Side-chain preferences of a minibinder against an iron-molybdenum cofactor biosynthesis protein

The target is a dinitrogenase iron-molybdenum cofactor biosynthesis domain-containing protein, or possibly one domain of it. Its site combines strand, helix and loop residues into a hydrophobic patch bordered by acidic side chains. All structures here are computed, and each change in binding reflects how a predictive model scores the interface, not a measurement.

Target sequence: MKVCIPTEGEGGIDAPVGQHFGRVPTYTIVDLDTNEVEVTQNTSEHMGGVGLPPEFISKTGTHVMLCGGLGPKAVTMFEQFGIDVFVGAAGTVRDAIEAWQQGKLMEATDENACREHRHH

Starting minibinder, 82 residues: EEEELERLYEEAEREARREGYAVVRRRRGGRWRGLYITPRGEEHGPSRRLLRLLIRLARILSRRPRRSTLYVPRSFLEAAAQ

Folding the sequences together gives this model.
Amino acid sequence: MKVCIPTEGEGGIDAPVGQHFGRVPTYTIVDLDTNEVEVTQNTSEHMGGVGLPPEFISKTGTHVMLCGGLGPKAVTMFEQFGIDVFVGAAGTVRDAIEAWQQGKLMEATDENACREHRHH
Amino acid sequence: EEEELERLYEEAEREARREGYAVVRRRRGGRWRGLYITPRGEEHGPSRRLLRLLIRLARILSRRPRRSTLYVPRSFLEAAAQ
Repeated sequence: MKVCIPTEGEGGIDAPVGQHFGRVPTYTIVDLDTNEVEVTQNTSEHMGGVGLPPEFISKTGTHVMLCGGLGPKAVTMFEQFGIDVFVGAAGTVRDAIEAWQQGKLMEATDENACREHRHH
Repeated sequence: EEEELERLYEEAEREARREGYAVVRRRRGGRWRGLYITPRGEEHGPSRRLLRLLIRLARILSRRPRRSTLYVPRSFLEAAAQ
């Protein structure tokens, strides 16, 4: 099972979780069966590339996304791609995965999605 | 039948935790929508009791129209295939 975390800088297991899931330089993907860590550059349109972040992430084989928060449009897109999203991730990638495994993160829904766009 | 599904989710969660797995609940509106069972380290596959619970749970979920989540470690898939 692959878990994706948006990350600052060069990414990796000890990289900070990015504040906006689509406006980060990298995505860090952890395979929980093998403990392999993969870092992928964010080439989506939010970083000057093409394609929306949920579509880009769907092509990585990700089953679960852990992020700080996201908007309701993004929640809908992840659901269309069959990706479950959890919010409230903070600290490093390692911290986010541990919090998720302890049941401390909430699943993103239309009702709890971030509705403010001022937080860049 | 909805009550049976919730009892199976709770029982599977309890058994998987007892066997040392991390368990994450997927819930919406106070109802179970899925379960992730993940390794915390080296693991040796499920007990027969846990495997039977998960197979029963998977059968119920396969008949439902809404997407539900049941993610298990690779060793569980291998055990179910035998």

At the start, binder Tyr36 and Val24 cover the patch around target Phe86 and Trp100, while binder Arg26, Arg28 and Arg67 meet the acidic group of target Glu79, Asp84 and Glu107. Every swap is in the binder, and each design is built on and compared with the best design so far.

The first design swaps Ala22 to Gly and Tyr71 to Phe. The alanine rests on target Gln101, and the tyrosine on target Met1 and His63. Predicted binding is essentially unchanged, so the starting design stays. Phe71 keeps only His63, while a new backbone hydrogen bond between binder Val23 and Gln101 may offset the lost packing.

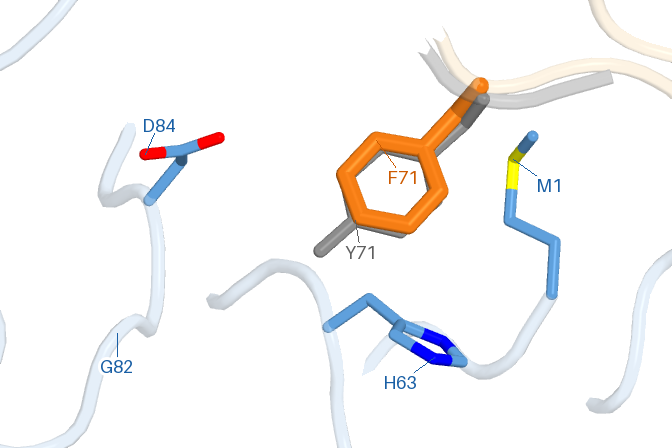
Tyr71 to Phe, with the old side chain gray, the new one orange, and target Met1, His63, Gly82 and Asp84 blue. In every panel, a dashed line is a polar contact in that particular model; only those that persist from model to model count as bonds in the text.

Next, Arg28 to Glu and Arg67 to Phe replace residues that form salt bridges, the first with target Glu79 and Glu107, the second with target Asp84. Predicted binding is reduced. The binder cannot be placed reliably, but removing positive charge beside an acidic surface is a plausible cause.

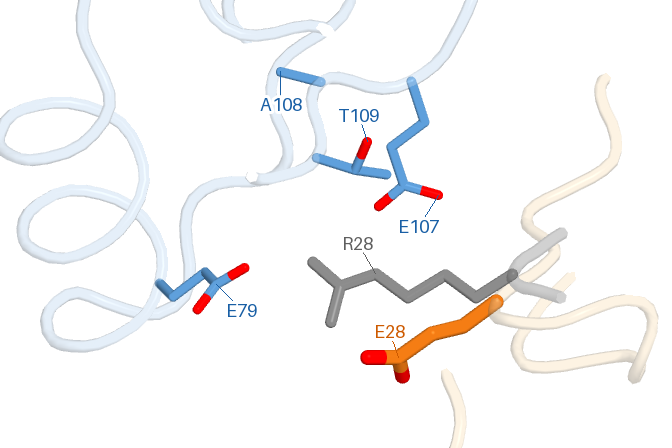
Arg28 to Glu, near target Glu79 and Glu107.

Arg40 to Leu changes a loop residue with no steady target contact, and Tyr71 to Arg replaces the ring against target Met1 and His63. This design scores far above the start and becomes the best design so far. Arg71 keeps both contacts and adds a salt bridge to target Asp84, whereas Leu40 only grazes target Gln101. The added charge pair may explain the gain, although neither swap is tested alone.

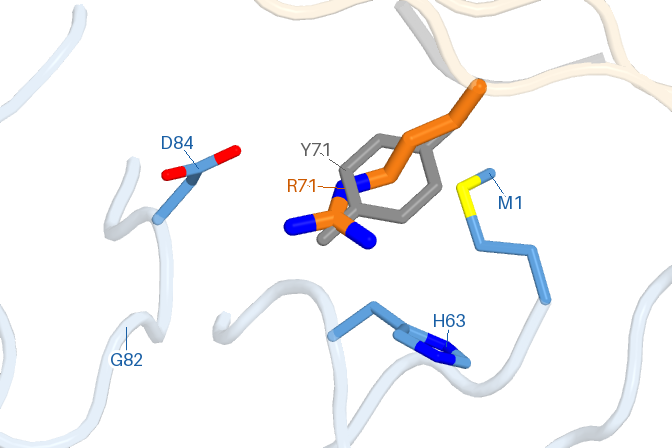
Tyr71 to Arg, with target Met1, His63 and Asp84.

Leu40 to Asn and Pro73 to Lys alter loop residues that brush target Gln101 and Asp33, respectively. Predicted binding is much weaker, and no dependable pose emerges. Such light contacts do not explain the loss.

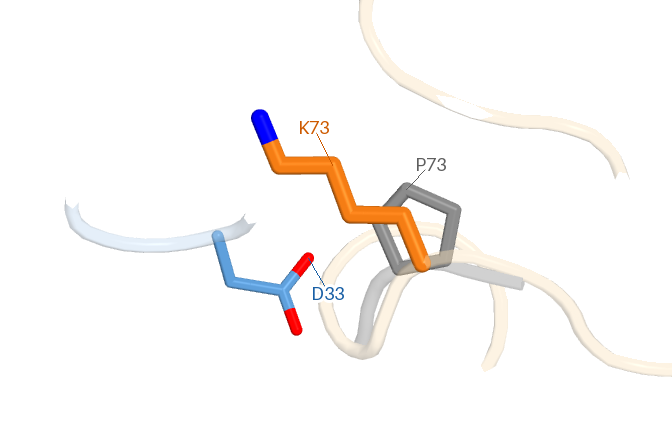
Pro73 to Lys, beside target Asp33.

Pro39 to Tyr is paired with Arg52 to Glu. The proline lies against target Leu32, and its backbone hydrogen-bonds to target Gln101; the arginine has no stable target partner. The pair is computed to be strongly unfavorable. Tyr39 retains the backbone bond but leaves Leu32, suggesting that the compact proline fits this loop better.

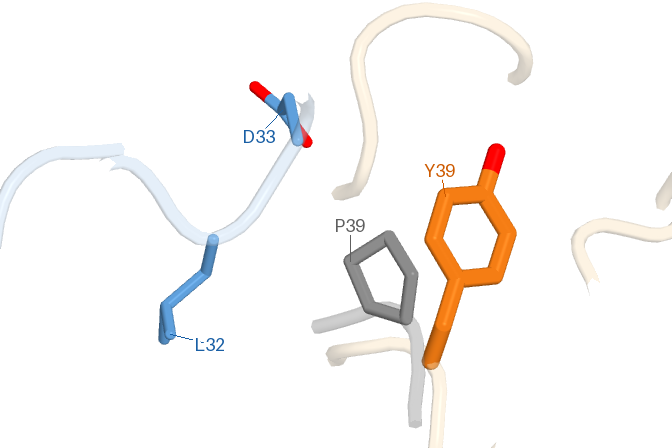
Pro39 to Tyr, near target Leu32 and Asp33.

Another design combines Tyr36 to His with Leu40 to Met. The leucine skims target Gln101, while the tyrosine contacts target Met1, Val64, Asp84, Phe86 and Trp100. Predicted binding is greatly reduced. His36 holds only Trp100 and a hydrogen bond to Asp84, and Met40 remains peripheral. The smaller, more polar ring probably covers too little of the patch.

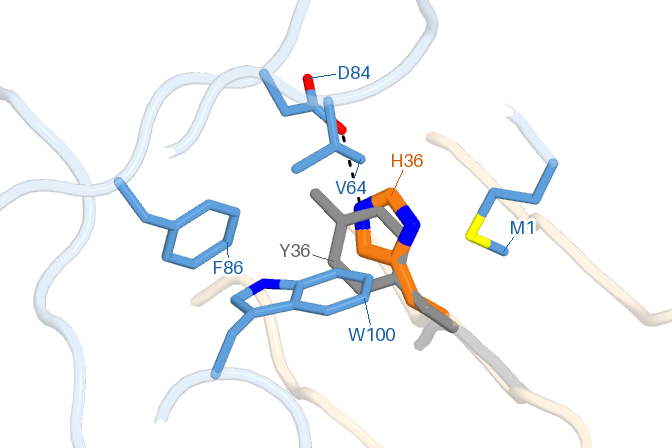
Tyr36 to His, among target Met1, Val64, Asp84, Phe86 and Trp100.

Arg28 to Lys and Arg71 to Thr change the partner of target Glu79 and Glu107 and that of target Met1, His63 and Asp84. The result is far inferior by the score. Lys28 forms a salt bridge only with Glu107, Thr71 touches only Met1, and binder Arg26 loses Glu107. A thinner network of charge pairs is the likely cost.

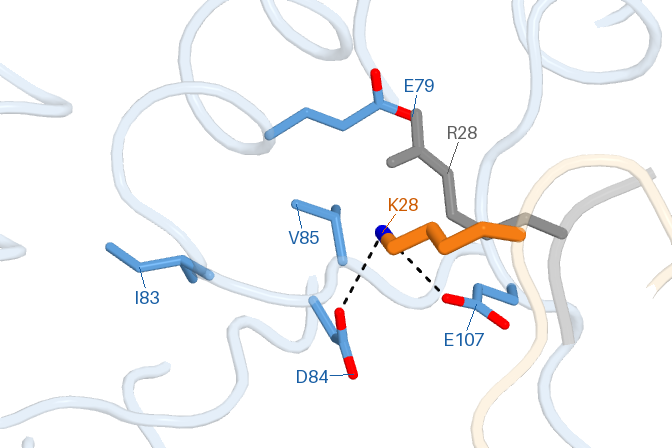
Arg28 to Lys near target Glu79, Asp84 and Glu107, with the old binder laid onto the new pose.

Tyr36 to Trp enlarges the ring on the hydrophobic patch, while Ser68 to His changes a loop residue without steady target contact. Predicted binding is improved, and both swaps are carried forward. Trp36 keeps the hydrogen bond to target Asp84 and trades target Phe86 for His63, with binder Val24 taking up Phe86. Binder Arg26 also gains a salt bridge to target Glu79. The indole, broad yet able to donate a hydrogen bond, plausibly suits this mixed surface, though His68 could contribute indirectly.

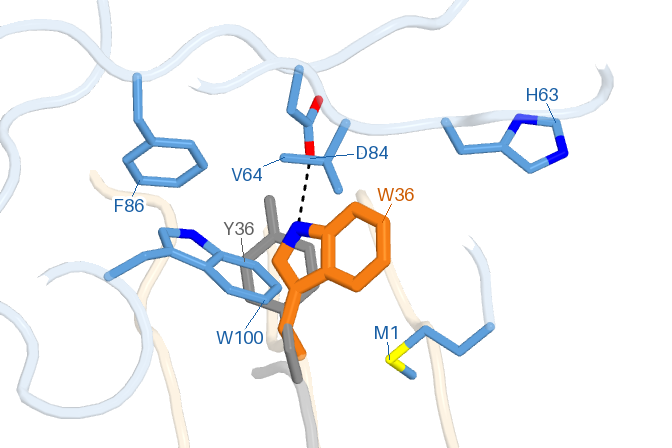
Tyr36 to Trp, with target His63, Val64, Asp84, Phe86 and Trp100.

Ala22 to Pro, against target Gln101, is then combined with Glu42 to Pro, at a position with no lasting target contact. The design scores far below the best design so far. Pro22 still meets Gln101 and Pro42 grazes target Asp33, but binder Pro39 loses its backbone bond to Gln101, perhaps because the loop is distorted.

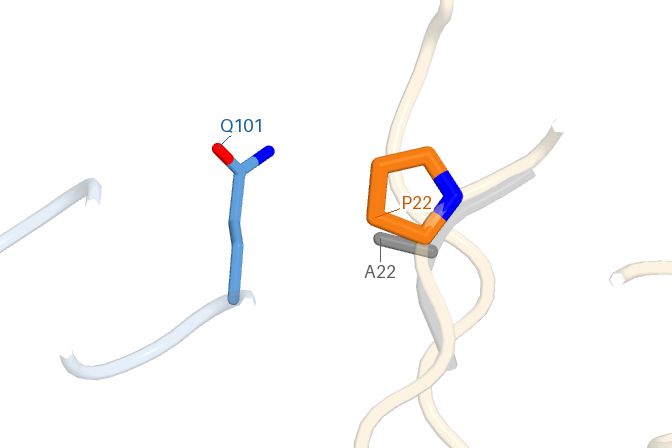
Ala22 to Pro, beside target Gln101.

Ala22 to Pro appears again with Glu43 to Pro, which removes a negative charge near target Asp33. Predicted binding is about unchanged, and neither swap is kept. The like-charge contact disappears and the backbone bond of binder Pro39 survives. Pro22 thus seems tolerable, which points to Pro42 as the likelier cause of the preceding loss.

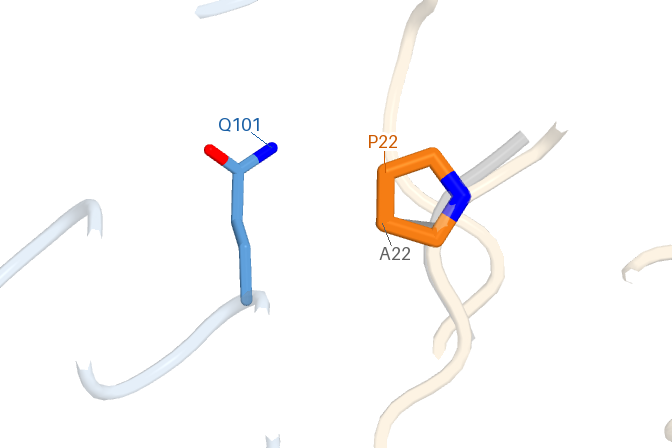
Ala22 to Pro in this design, with target Gln101.

Ala22 to Asn and Val23 to Leu enlarge adjacent strand residues that touch target Gln101, the valine only lightly. Predicted binding is far weaker, with no trustworthy pose. Crowding near Gln101 is one possible explanation.

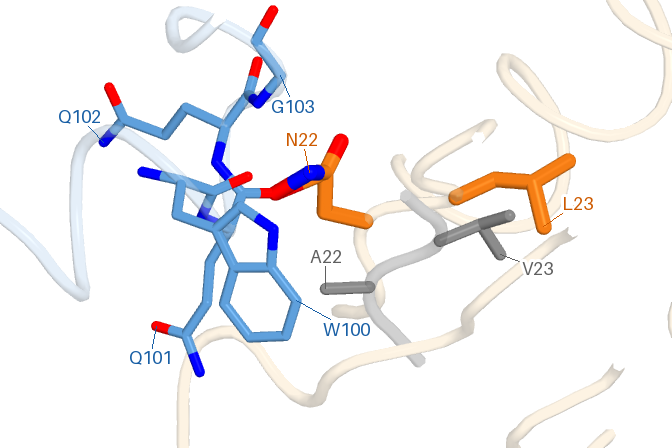
Ala22 to Asn and Val23 to Leu, near target Trp100 and Gln101.

Arg26 to Lys replaces the partner of target Glu79, Asp84 and Glu107, and Arg28 to Asp replaces another partner of Glu107. Together they are computed to be highly unfavorable. Lys26 misses Glu79, Asp28 makes no steady contact, and binder Arg67 and Thr69 lose their bonds to Asp84. This acidic cluster appears to prefer arginine, whose broad charged group can span neighboring carboxylates.

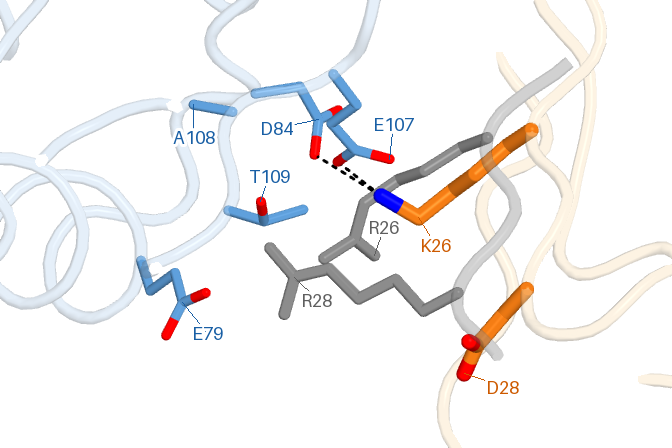
Arg26 to Lys and Arg28 to Asp, with target Glu79, Asp84 and Glu107.

Arg26 to Tyr, facing the same acids, comes with Pro39 to Lys, at target Leu32 and Gln101. Predicted binding is sharply reduced, and the binder's placement is uncertain. Lost salt bridges, a looser loop or both could be responsible.

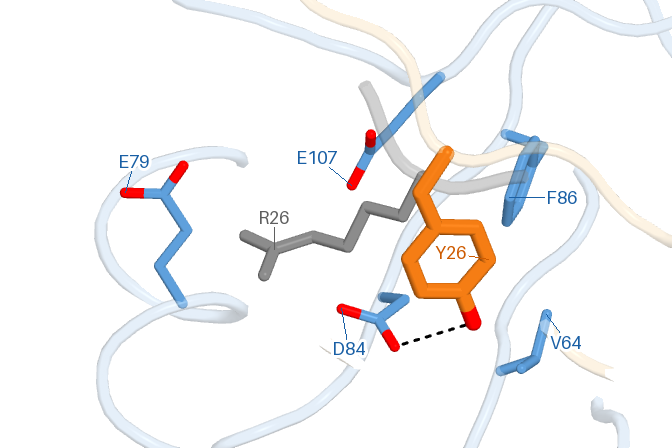
Arg26 to Tyr, near target Glu79, Asp84 and Glu107.

Ala22 to Ile and Ile37 to Thr change a contact with target Gln101 and a faint one with target Met1. The design is much inferior by the score and has no reliable pose. Bulk at position 22 may be unwelcome, as with asparagine, but the second swap clouds both cases.

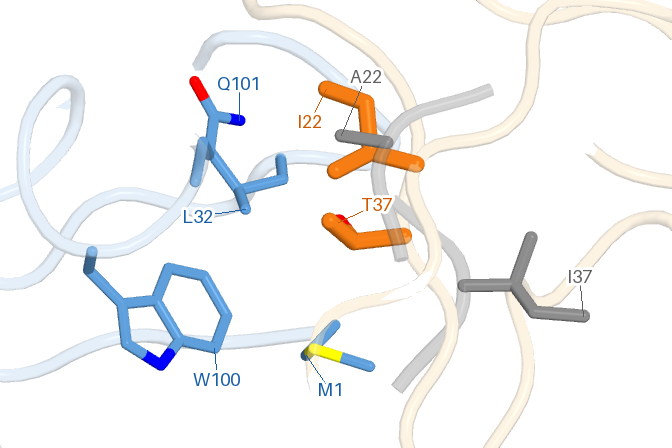
Ala22 to Ile and Ile37 to Thr, with target Met1, Leu32, Trp100 and Gln101.

Trp36 to Tyr restores the original ring on the patch, while Thr38 to Tyr replaces a small residue touching target Met1, Leu32, Trp100 and Gln101. Predicted binding is much weaker. Tyr36 recovers its earlier contacts, but Tyr38 leaves Trp100, and binder Ala22 and Val24 lose Gln101 and target Phe86, respectively. The larger residue at 38 may displace its neighbors, adding to any cost of the reversion.

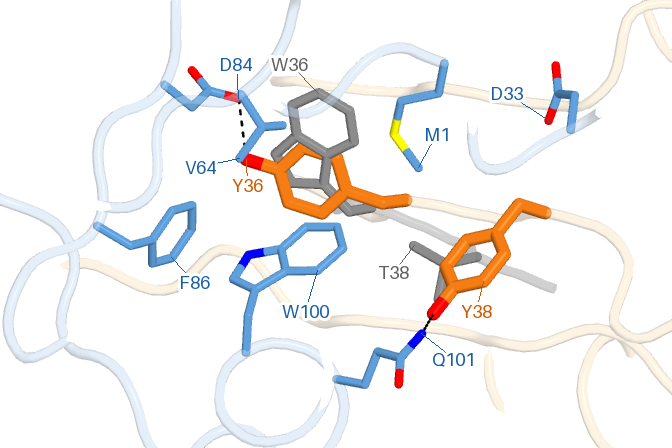
Trp36 to Tyr and Thr38 to Tyr, among target Met1, Phe86, Trp100 and Gln101.

Pro39 to Val and Arg71 to Ser replace the proline on target Leu32 and the arginine that now hydrogen-bonds to target His63. The pair scores far below the best design so far. No pose is secure enough to interpret, although serine is probably too short to replace arginine's contacts.

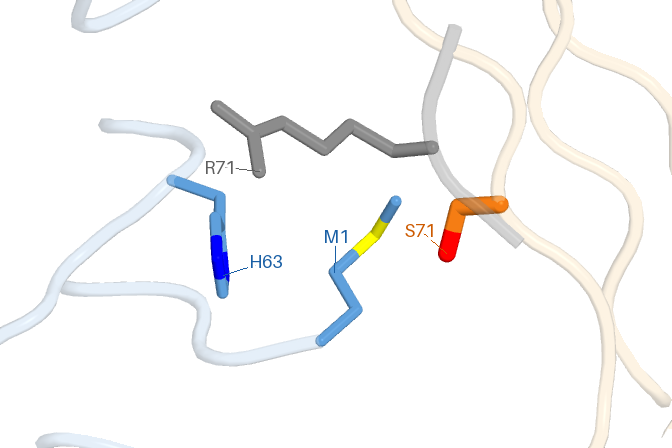
Arg71 to Ser, beside target Met1 and His63.

Leu40 to Met, at the fringe of target Gln101, is joined by Arg74 to Met. This arginine forms a salt bridge with target Asp31 and lies against target Asp33. Predicted binding is greatly reduced. Met74 keeps only a backbone hydrogen bond to Asp33, and binder Arg26 loses target Glu79 and Asp84. Lost charge pairing is a likely cause, but Met40 occurs in both this and an earlier large loss and may contribute.

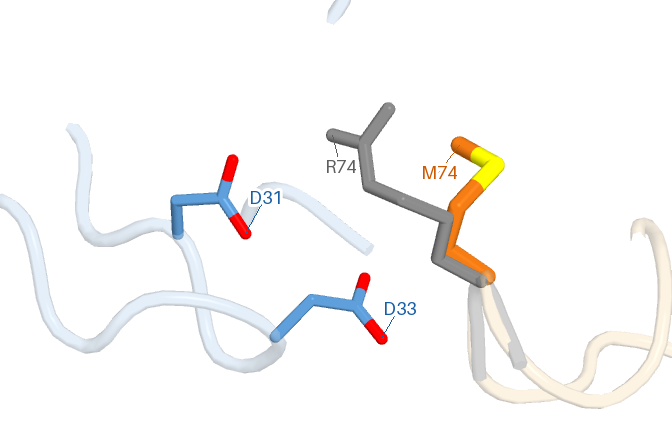
Arg74 to Met, with target Asp31 and Asp33.

Trp36 to Gln and Arg71 to Lys change the ring on the patch and the arginine at target His63. The combination is computed to be very unfavorable and yields no credible pose. Glutamine presumably cannot supply the indole's hydrophobic surface, though lysine may share responsibility.

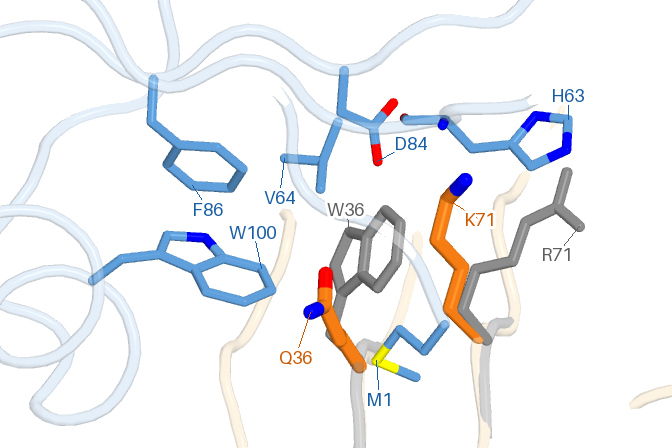
Trp36 to Gln and Arg71 to Lys, laid onto the earlier pose near target His63, Val64, Asp84 and Trp100.

Arg25 to Lys alters a glancing contact with target Phe86, and Arg26 to Trp replaces the arginine within the acidic cluster. Predicted binding is far weaker, and the pose is unresolved. As with tyrosine at position 26, a neutral ring seems a poor substitute for salt bridges.

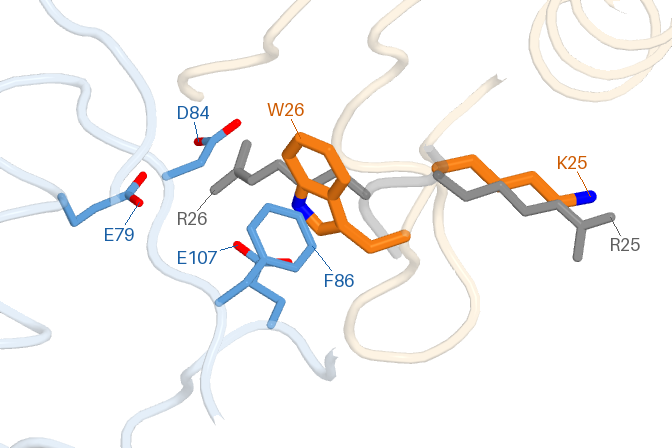
Arg25 to Lys and Arg26 to Trp, laid onto the earlier pose near target Glu79, Asp84, Phe86 and Glu107.

The best design overall carries Tyr36 to Trp, Arg40 to Leu, Ser68 to His and Tyr71 to Arg. Its interface is modelled with confidence, and its predicted binding is far stronger than that of the start.

Final sequence: EEEELERLYEEAEREARREGYAVVRRRRGGRWRGLWITPLGEEHGPSRRLLRLLIRLARILSRRPRRHTLRVPRSFLEAAAQ

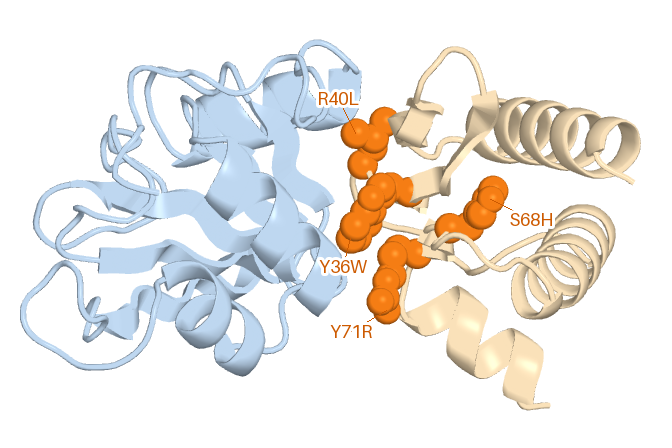
The final complex, with the target pale blue, the binder pale orange and side chains that differ from the start as orange spheres.

Against this target, the predictions favor a hydrophobic center ringed by arginines. Binder position 36 is best served by a large aromatic side chain that covers target Met1, Val64 and Trp100 while hydrogen-bonding to target Asp84, with binder Val24 covering target Phe86. Arginines at binder positions 26, 28 and 67 engage target Glu79, Asp84 and Glu107, while those at 71 and 74 reach target His63 and Asp31. Near target Leu32 and Gln101, compact residues such as binder Ala22, Thr38 and Pro39 are preferred.

Because the swaps come in pairs, these individual preferences remain inferences. Within that limit, the predictions argue against neutral or acidic replacements for the interface arginines, and give no support to lysine as a substitute. They also disfavor a smaller polar residue at binder position 36, added bulk at 22 or 38, removal of Pro39, and a proline at 42.